Engineer: A methionine on one of the target's strands, with aromatic residues nearby, lies in the middle of this site. The target is a META domain-containing protein from Micrococcaceae, possibly just one domain of it, and the design is a 70-residue minibinder.

The target sequence is MRGTDATGEVAWLGTDPLTVSSRKANGEWTLFVHTPCNYLQVAVSVQNDVLTQLWRMVSDRGCQEPTDDYQAWTEQLFEQPVQWKLDGDTLTLRNSHATIELKES

The starting binder is SLSPALVRNLVAFVARLAELAPRRDRFVVRVLAPGATRPVRFRFRRDRRSARLTGRGSNGQVIDPRVPLR

The predicted pose of the binder on its target:
């Protein structure tokens, strides 16, 4: 996977990638995100091509630097609306904080 | 305070994490409820035979739901 933010390319995503899976239940989408050290579950409303966080849950194990920063960075992505696009097997998530590109496997 | 539905989602999240974690484990879970600006913290502890998830709502209520183990 790859990603960019205001500083340019986010190099750690190439070596410590995120995984994202989704489930829809009772009309509500949730995303389950495995970061290098912790897990994040985010419920989202889906309106056209935009995801808006409804609630989230985060495991908070003590991680060593730098993976603490990776967790915080990932949480920040979902704190604002996220534009999504699926082209073939590539999912792109984008907002003012970052753009990430994930491959379906 | 947390809705019953959100508590059910919290228990499911923690149970999923317990499947991925060592048999003896403890960690904090931060929950940001709909419309909230501050997360609520829950402590998860488990050993080989039991699990406990404990937290307090904004009004001081103790929340101690059952967590299923495999």
């Amino acid at each position: 996977m790859r990603g960019t933010d205001a500083t340019g390319e986010v190099a750690w995503l190439g070596t410590d990638p995120l995984t994202v899976s989704s489930r829809k239940a009772n009309g509500e989408w949730t995303l389950f995100v495995h970061t290098p050290c912790n897990y994040l579950q985010v419920a989202v409303s889906v309106q056209n091509d935009v995801l808006t966080q409804l609630w989230r849950m985060v495991s908070d194990r003590g991680c060593q630097e730098p993976t603490d920063d990776y967790q915080a960075w990932t949480e920040q992505l979902f704190e604002q609306p996220v534009q999504w696009k699926l082209d073939g097997d590539t999912l792109t998530l984008r907002n003012s904080h970052a753009t990430i590109e994930l491959k379906e496997s | 305070s947390l809705s019953p539905a959100l508590v059910r989602n919290l228990v499911a999240f923690v149970a999923r994490l317990a499947e991925l974690a060592p048999r003896r484990d403890r960690f904090v879970v931060r929950v940001l409820a709909p419309g909230a600006t501050r997360p609520v913290r829950f402590r998860f502890r488990r050993d080989r035979r039991s699990a406990r998830l404990t937290g307090r709502g904004s009004n001081g209520q103790v929340i101690d739901p059952r967590v299923p183990l495999r």

How do they fit together?

Analyst: The binder's first helix lies across the target's F32, Y39, W55 and that methionine, M57. Its first strand runs alongside the target, making backbone hydrogen bonds to R56, V58 and D60. All structures and binding changes here are computed from predicted interfaces, and none is measured. Each trial is compared with the reference, the best design so far.

Engineer: The first trial is A21D, in a binder loop just after the helix. The alanine has no steady contact with the target. What happens?

Analyst: Predicted binding is stronger, and A21D enters the reference. The aspartate makes no steady contact either, so the contacts don't explain the gain.

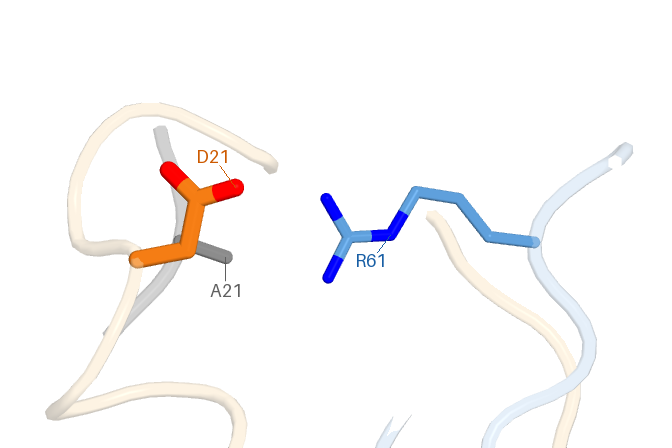
A21D is shown with the target's R61, the old side chain in gray, the new one in orange and target residues in blue. In every panel, a dashed line is a polar contact in that particular model; the discussion ignores those that don't recur across predictions.

Engineer: On the binder's helix, L17 rests against the target's Y39 and S59. What does L17Q do?

Analyst: The modelled interaction gets weaker. Glutamine reaches the same residues, while the binder's F13 gains contact with S59 and its R16 loses the target's F32. A polar amide is probably a poorer partner for the tyrosine ring than leucine is.

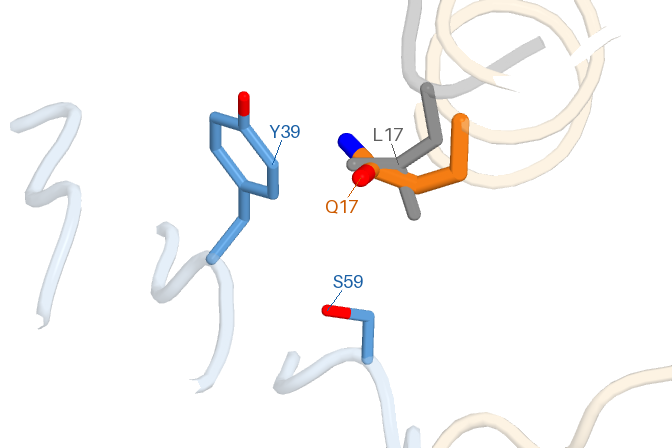
L17Q is shown with the target's Y39 and S59.

Engineer: A turn earlier, the binder's F13 touches the target's F32, Y39, Q41, M57 and V58. How does F13N fare?

Analyst: It is far inferior by the score. Asparagine keeps only Q41 and M57. Other contacts shift: the binder's N9 hydrogen-bonds to the target's E28, and M57 gains the binder's L17 and V29 but loses L6. A small amide seems unable to cover the surface the ring did.

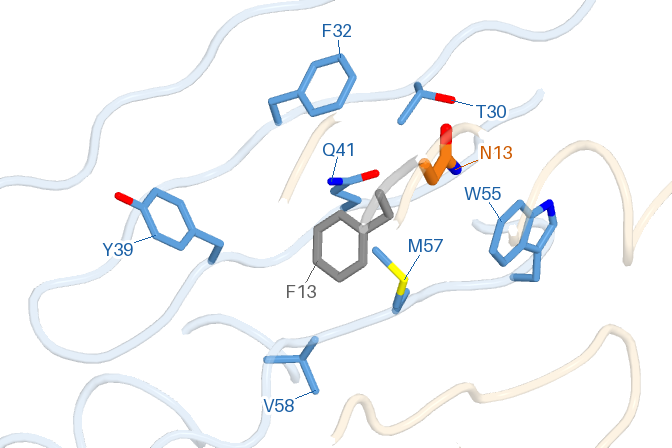
F13N is shown with target residues including F32, Y39, Q41 and M57.

Engineer: And F13K, putting a longer side chain on that same patch?

Analyst: Predicted binding is much weaker. The complex has no reliable placement, so I can't describe new contacts. Lysine would presumably bring a charge onto a largely nonpolar surface, without a flat face to cover it.

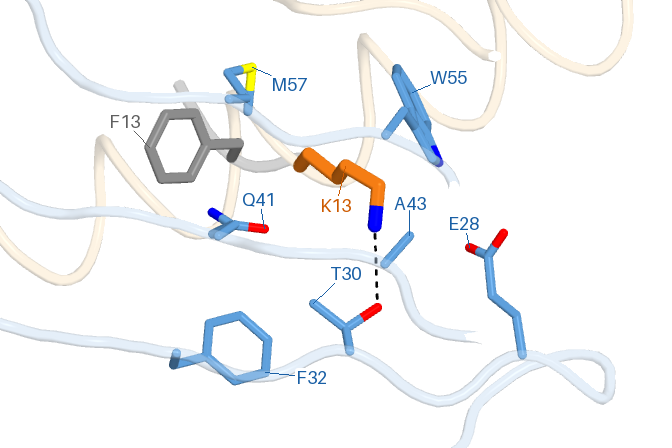
F13K is shown with target residues including F32, Q41, W55 and M57.

Engineer: L17V shortens the leucine that meets the target's Y39 and S59. What is the result?

Analyst: The modelled interaction is about the same, and the reference keeps leucine. Valine holds on to Y39 and gives up S59, which the binder's F13 now touches. Nonpolar contact with the tyrosine may matter more than length here.

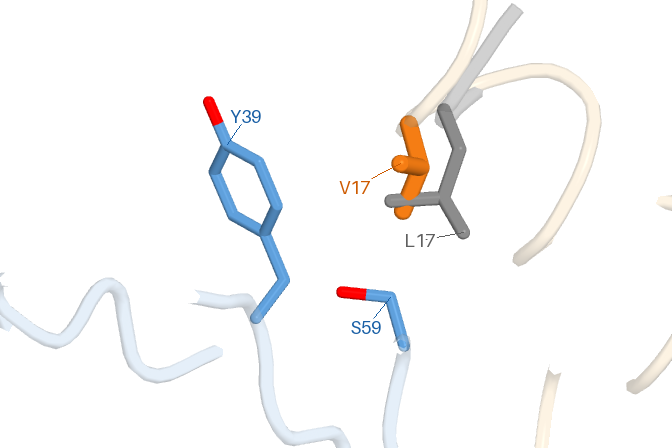
L17V is shown with the target's Y39 and S59.

Engineer: F13H swaps the ring lying against the target's F32, Y39 and M57 for a different ring. How does that compare?

Analyst: The modelled interaction gets much weaker. Histidine touches the target's T30, Q41, W55 and M57 and forms hydrogen bonds with Q41, but loses F32, Y39 and V58. Again the binder's N9 bonds to E28 and its L6 leaves M57. The smaller, more polar ring apparently settles elsewhere, and its hydrogen bonds don't repay the lost packing.

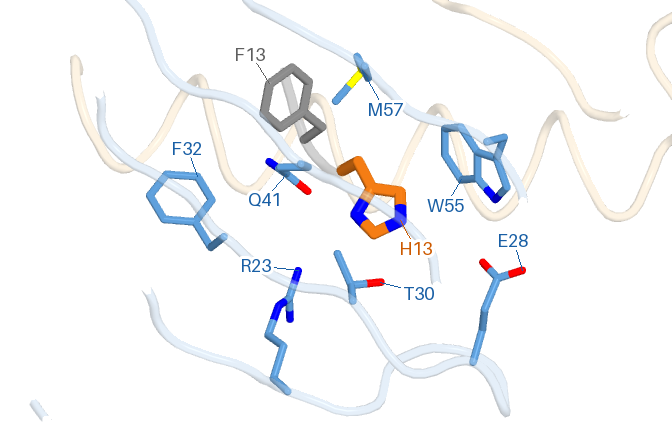
F13H is shown with target residues including T30, F32, Q41, W55 and M57.

Engineer: What about L17R, placing arginine where leucine meets the target's Y39 and S59?

Analyst: That replacement is far inferior by the score, even though arginine keeps both contacts and adds a hydrogen bond to S59. Taken with glutamine and valine, it suggests that this spot prefers nonpolar side chains. Partly burying a charge may cost more than the bond returns.

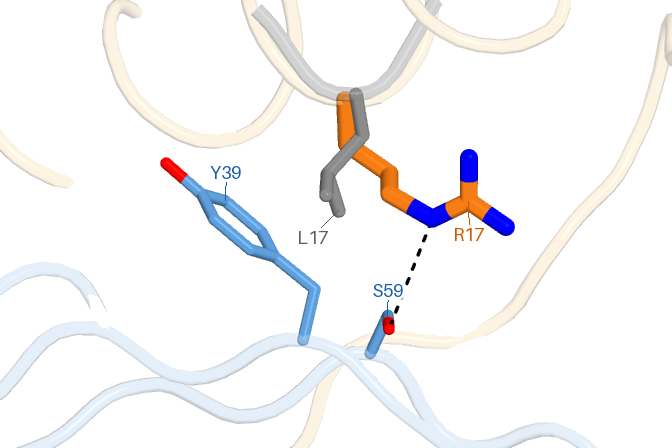
L17R is shown with the target's Y39 and S59.

Engineer: On the binder's first strand, L32 leans on the target's R56 and shares a backbone hydrogen bond with it. What comes of L32A?

Analyst: Predicted binding is essentially unchanged, so the reference stands. Alanine preserves both the bond and the contact. This position probably contributes mainly through its backbone, which needs no large side chain.

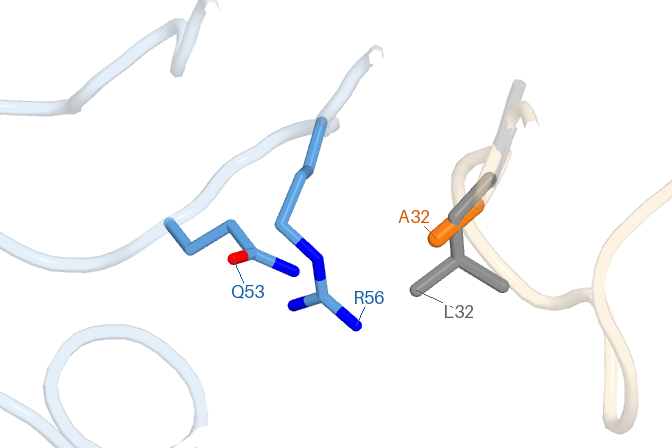
L32A is shown with the target's Q53 and R56.

Engineer: Near the end of the binder's helix, L20 touches the target's F32 and Y39 in the reference. How does L20K do?

Analyst: The result is weaker predicted binding. Lysine still touches both rings, as its carbon chain allows, but a flexible, charged residue likely covers them less favorably than leucine.

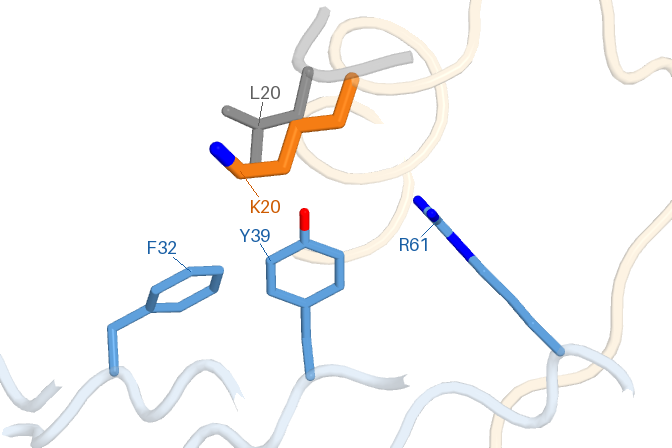
L20K is shown with the target's F32, Y39 and R61.

Engineer: The binder's V31, on the first strand, sits against the target's M57. What does V31Q change?

Analyst: By the score it is about level with the reference, and it is not adopted. Glutamine still touches M57, though the binder's L6 no longer does. This side of the methionine seems to tolerate a polar neighbor.

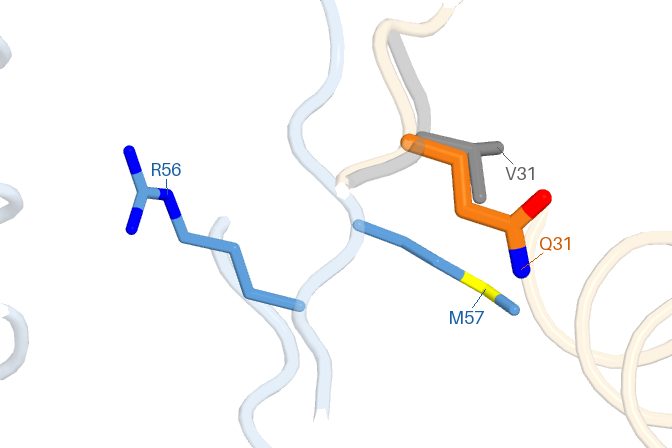
V31Q is shown with the target's R56 and M57.

Engineer: F13L puts a nonpolar residue without a ring where phenylalanine spans the target's F32, Y39 and M57. What is predicted?

Analyst: The modelled interaction becomes far weaker, and the binder's position is too uncertain to read contacts from. Being hydrophobic is apparently not enough, so phenylalanine's size and flat shape probably matter too.

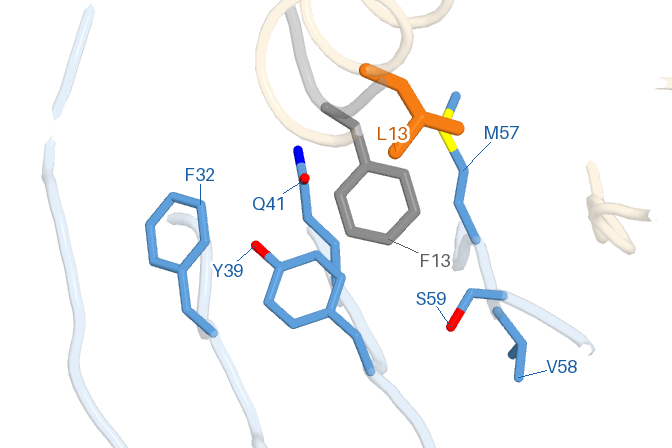
F13L is shown with target residues including F32, Y39, Q41 and M57.

Engineer: And F13S, with a small hydroxyl side chain on that patch?

Analyst: Much weaker binding is predicted. Serine hydrogen-bonds to the target's Q41 and touches M57, but loses the aromatic neighbors. The binder's L20, F27 and V29 pick up the target's H34, S59 and M57 respectively, while L6 loses M57. The interface seems to rearrange without making up for the missing ring.

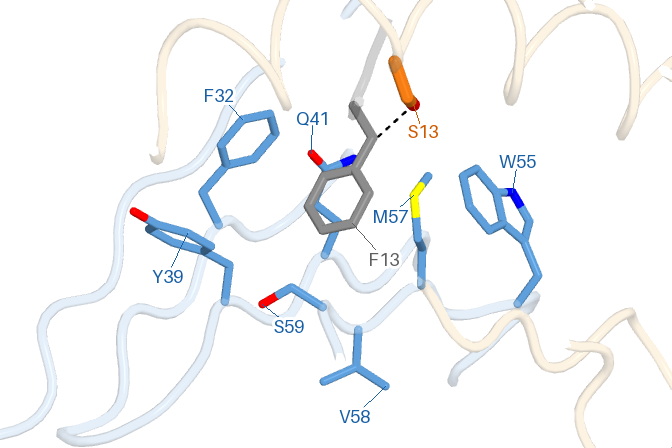
F13S is shown with target residues including F32, Y39, Q41 and M57.

Engineer: F13Q offers a longer amide in place of the ring that touches the target's Q41 and its nonpolar neighbors. Where does it land?

Analyst: Far below the reference by the score, with no dependable binding arrangement. Like the other replacements here, glutamine lacks a broad nonpolar face, which is the likeliest common explanation.

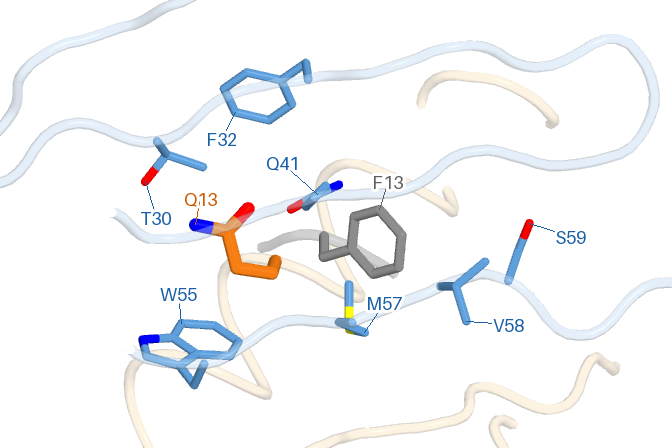
F13Q is shown with target residues including F32, Q41, M57 and V58.

Engineer: The binder's L10, also on the helix, contacts the target's M57. What happens with L10M?

Analyst: The modelled interaction weakens. The new methionine still touches M57, so the contacts offer no clear reason. Leucine's branched, less flexible shape may simply fit better.

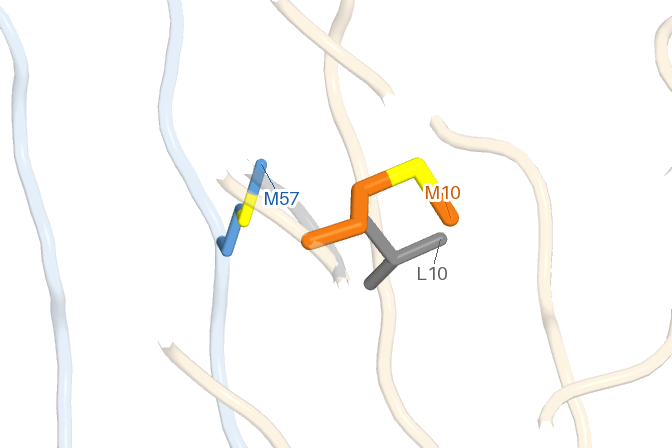
L10M is shown with the target's M57.

Engineer: On the binder's second strand, R41 forms a salt bridge with the target's D60. What is the effect of R41I?

Analyst: It is superior by the score, so the reference now carries A21D+R41I. Isoleucine has no steady target contact, and the salt bridge is gone, but the binder's V29 now touches the target's M57. Exposed salt bridges often contribute little, and isoleucine suits strands, so it may help position the binder's sheet. That is only an inference.

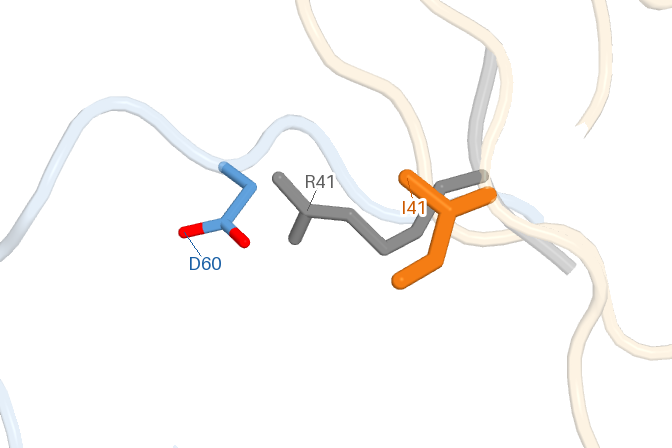
R41I is shown with the target's D60.

Engineer: V29I enlarges that first-strand valine beside the target's M57. How does it compare?

Analyst: Predicted binding stays about where it was, and valine remains. Isoleucine keeps M57 and also reaches the target's S59. There appears to be room for the extra carbon, but little reward for it.

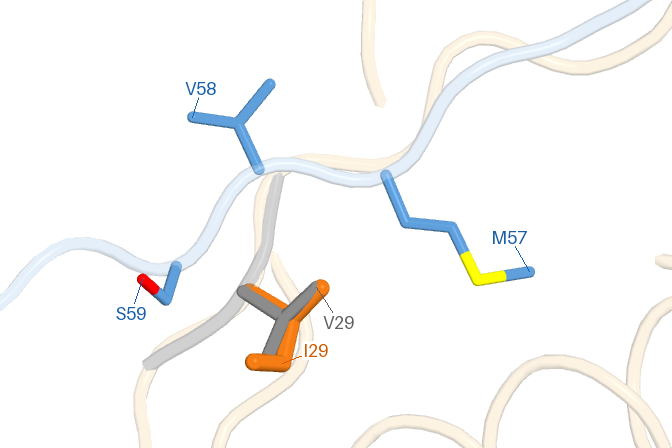
V29I is shown with the target's M57, V58 and S59.

Engineer: The binder's R30 touches the target's V58, pairs with its backbone, and forms a salt bridge with E75 on a target helix. What about R30I?

Analyst: The modelled interaction hardly changes, and the reference keeps arginine. Isoleucine retains the backbone bond to V58, loses the salt bridge and now leans on D60 instead. As at binder position 32, the backbone pairing probably matters more than the side chain.

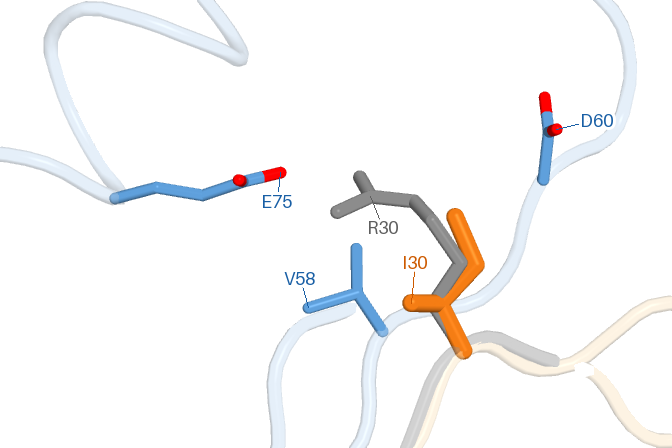
R30I is shown with the target's V58, D60 and E75.

Engineer: In a binder loop, R24 touches the target's R61, bringing positive charges close together. What does R24G do?

Analyst: It roughly ties with the reference by the score and is not carried forward. Glycine has no steady target contact. Any relief from repulsion may be offset by the lost contact, or both may be minor.

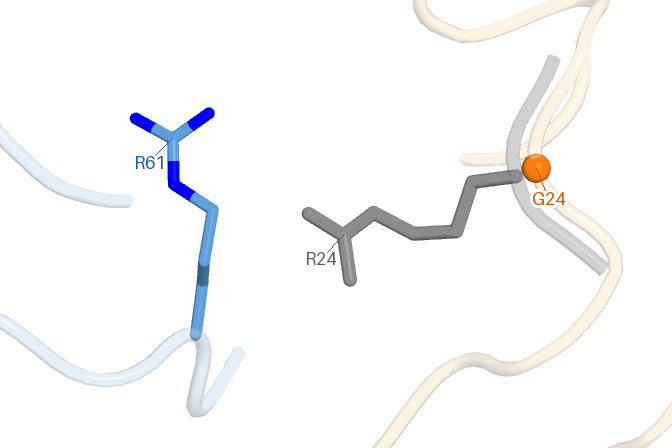
R24G is shown with the target's R61.

Engineer: Which design comes out best overall?

Analyst: The one with A21D+R41I, which has stronger predicted binding than the start and a confidently modelled interface.

Its sequence is SLSPALVRNLVAFVARLAELDPRRDRFVVRVLAPGATRPVIFRFRRDRRSARLTGRGSNGQVIDPRVPLR

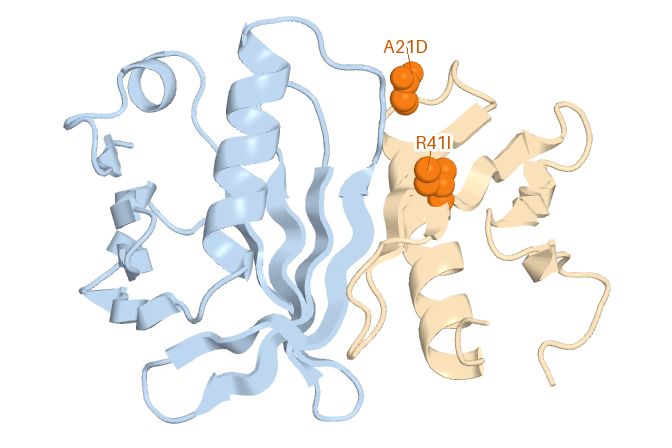
The final complex is shown with the target in pale blue, the binder in pale orange and the side chains that differ from the start as orange spheres.

Engineer: So what does this target want from a binder?

Analyst: The predictions favor a nonpolar helix face over the target's F32, Y39 and M57. Phenylalanine at binder position 13 is central, since every replacement tried there is far inferior by the score. Position 17 suits leucine or valine, and leucine is preferred to methionine at 10 and to lysine at 20.

They also favor keeping the backbone pairing of binder residues 28, 30 and 32 with the target's D60, V58 and R56. Side chains from 29 to 32 tolerate the single replacements tried, and the salt bridges from binder positions 30 and 41 look dispensable. Aspartate at 21 and isoleucine at 41 are favored, although neither steadily touches the target. What the predictions argue against is shrinking the ring at 13 or putting polar or charged groups on the helix's nonpolar face, even where they gain a hydrogen bond.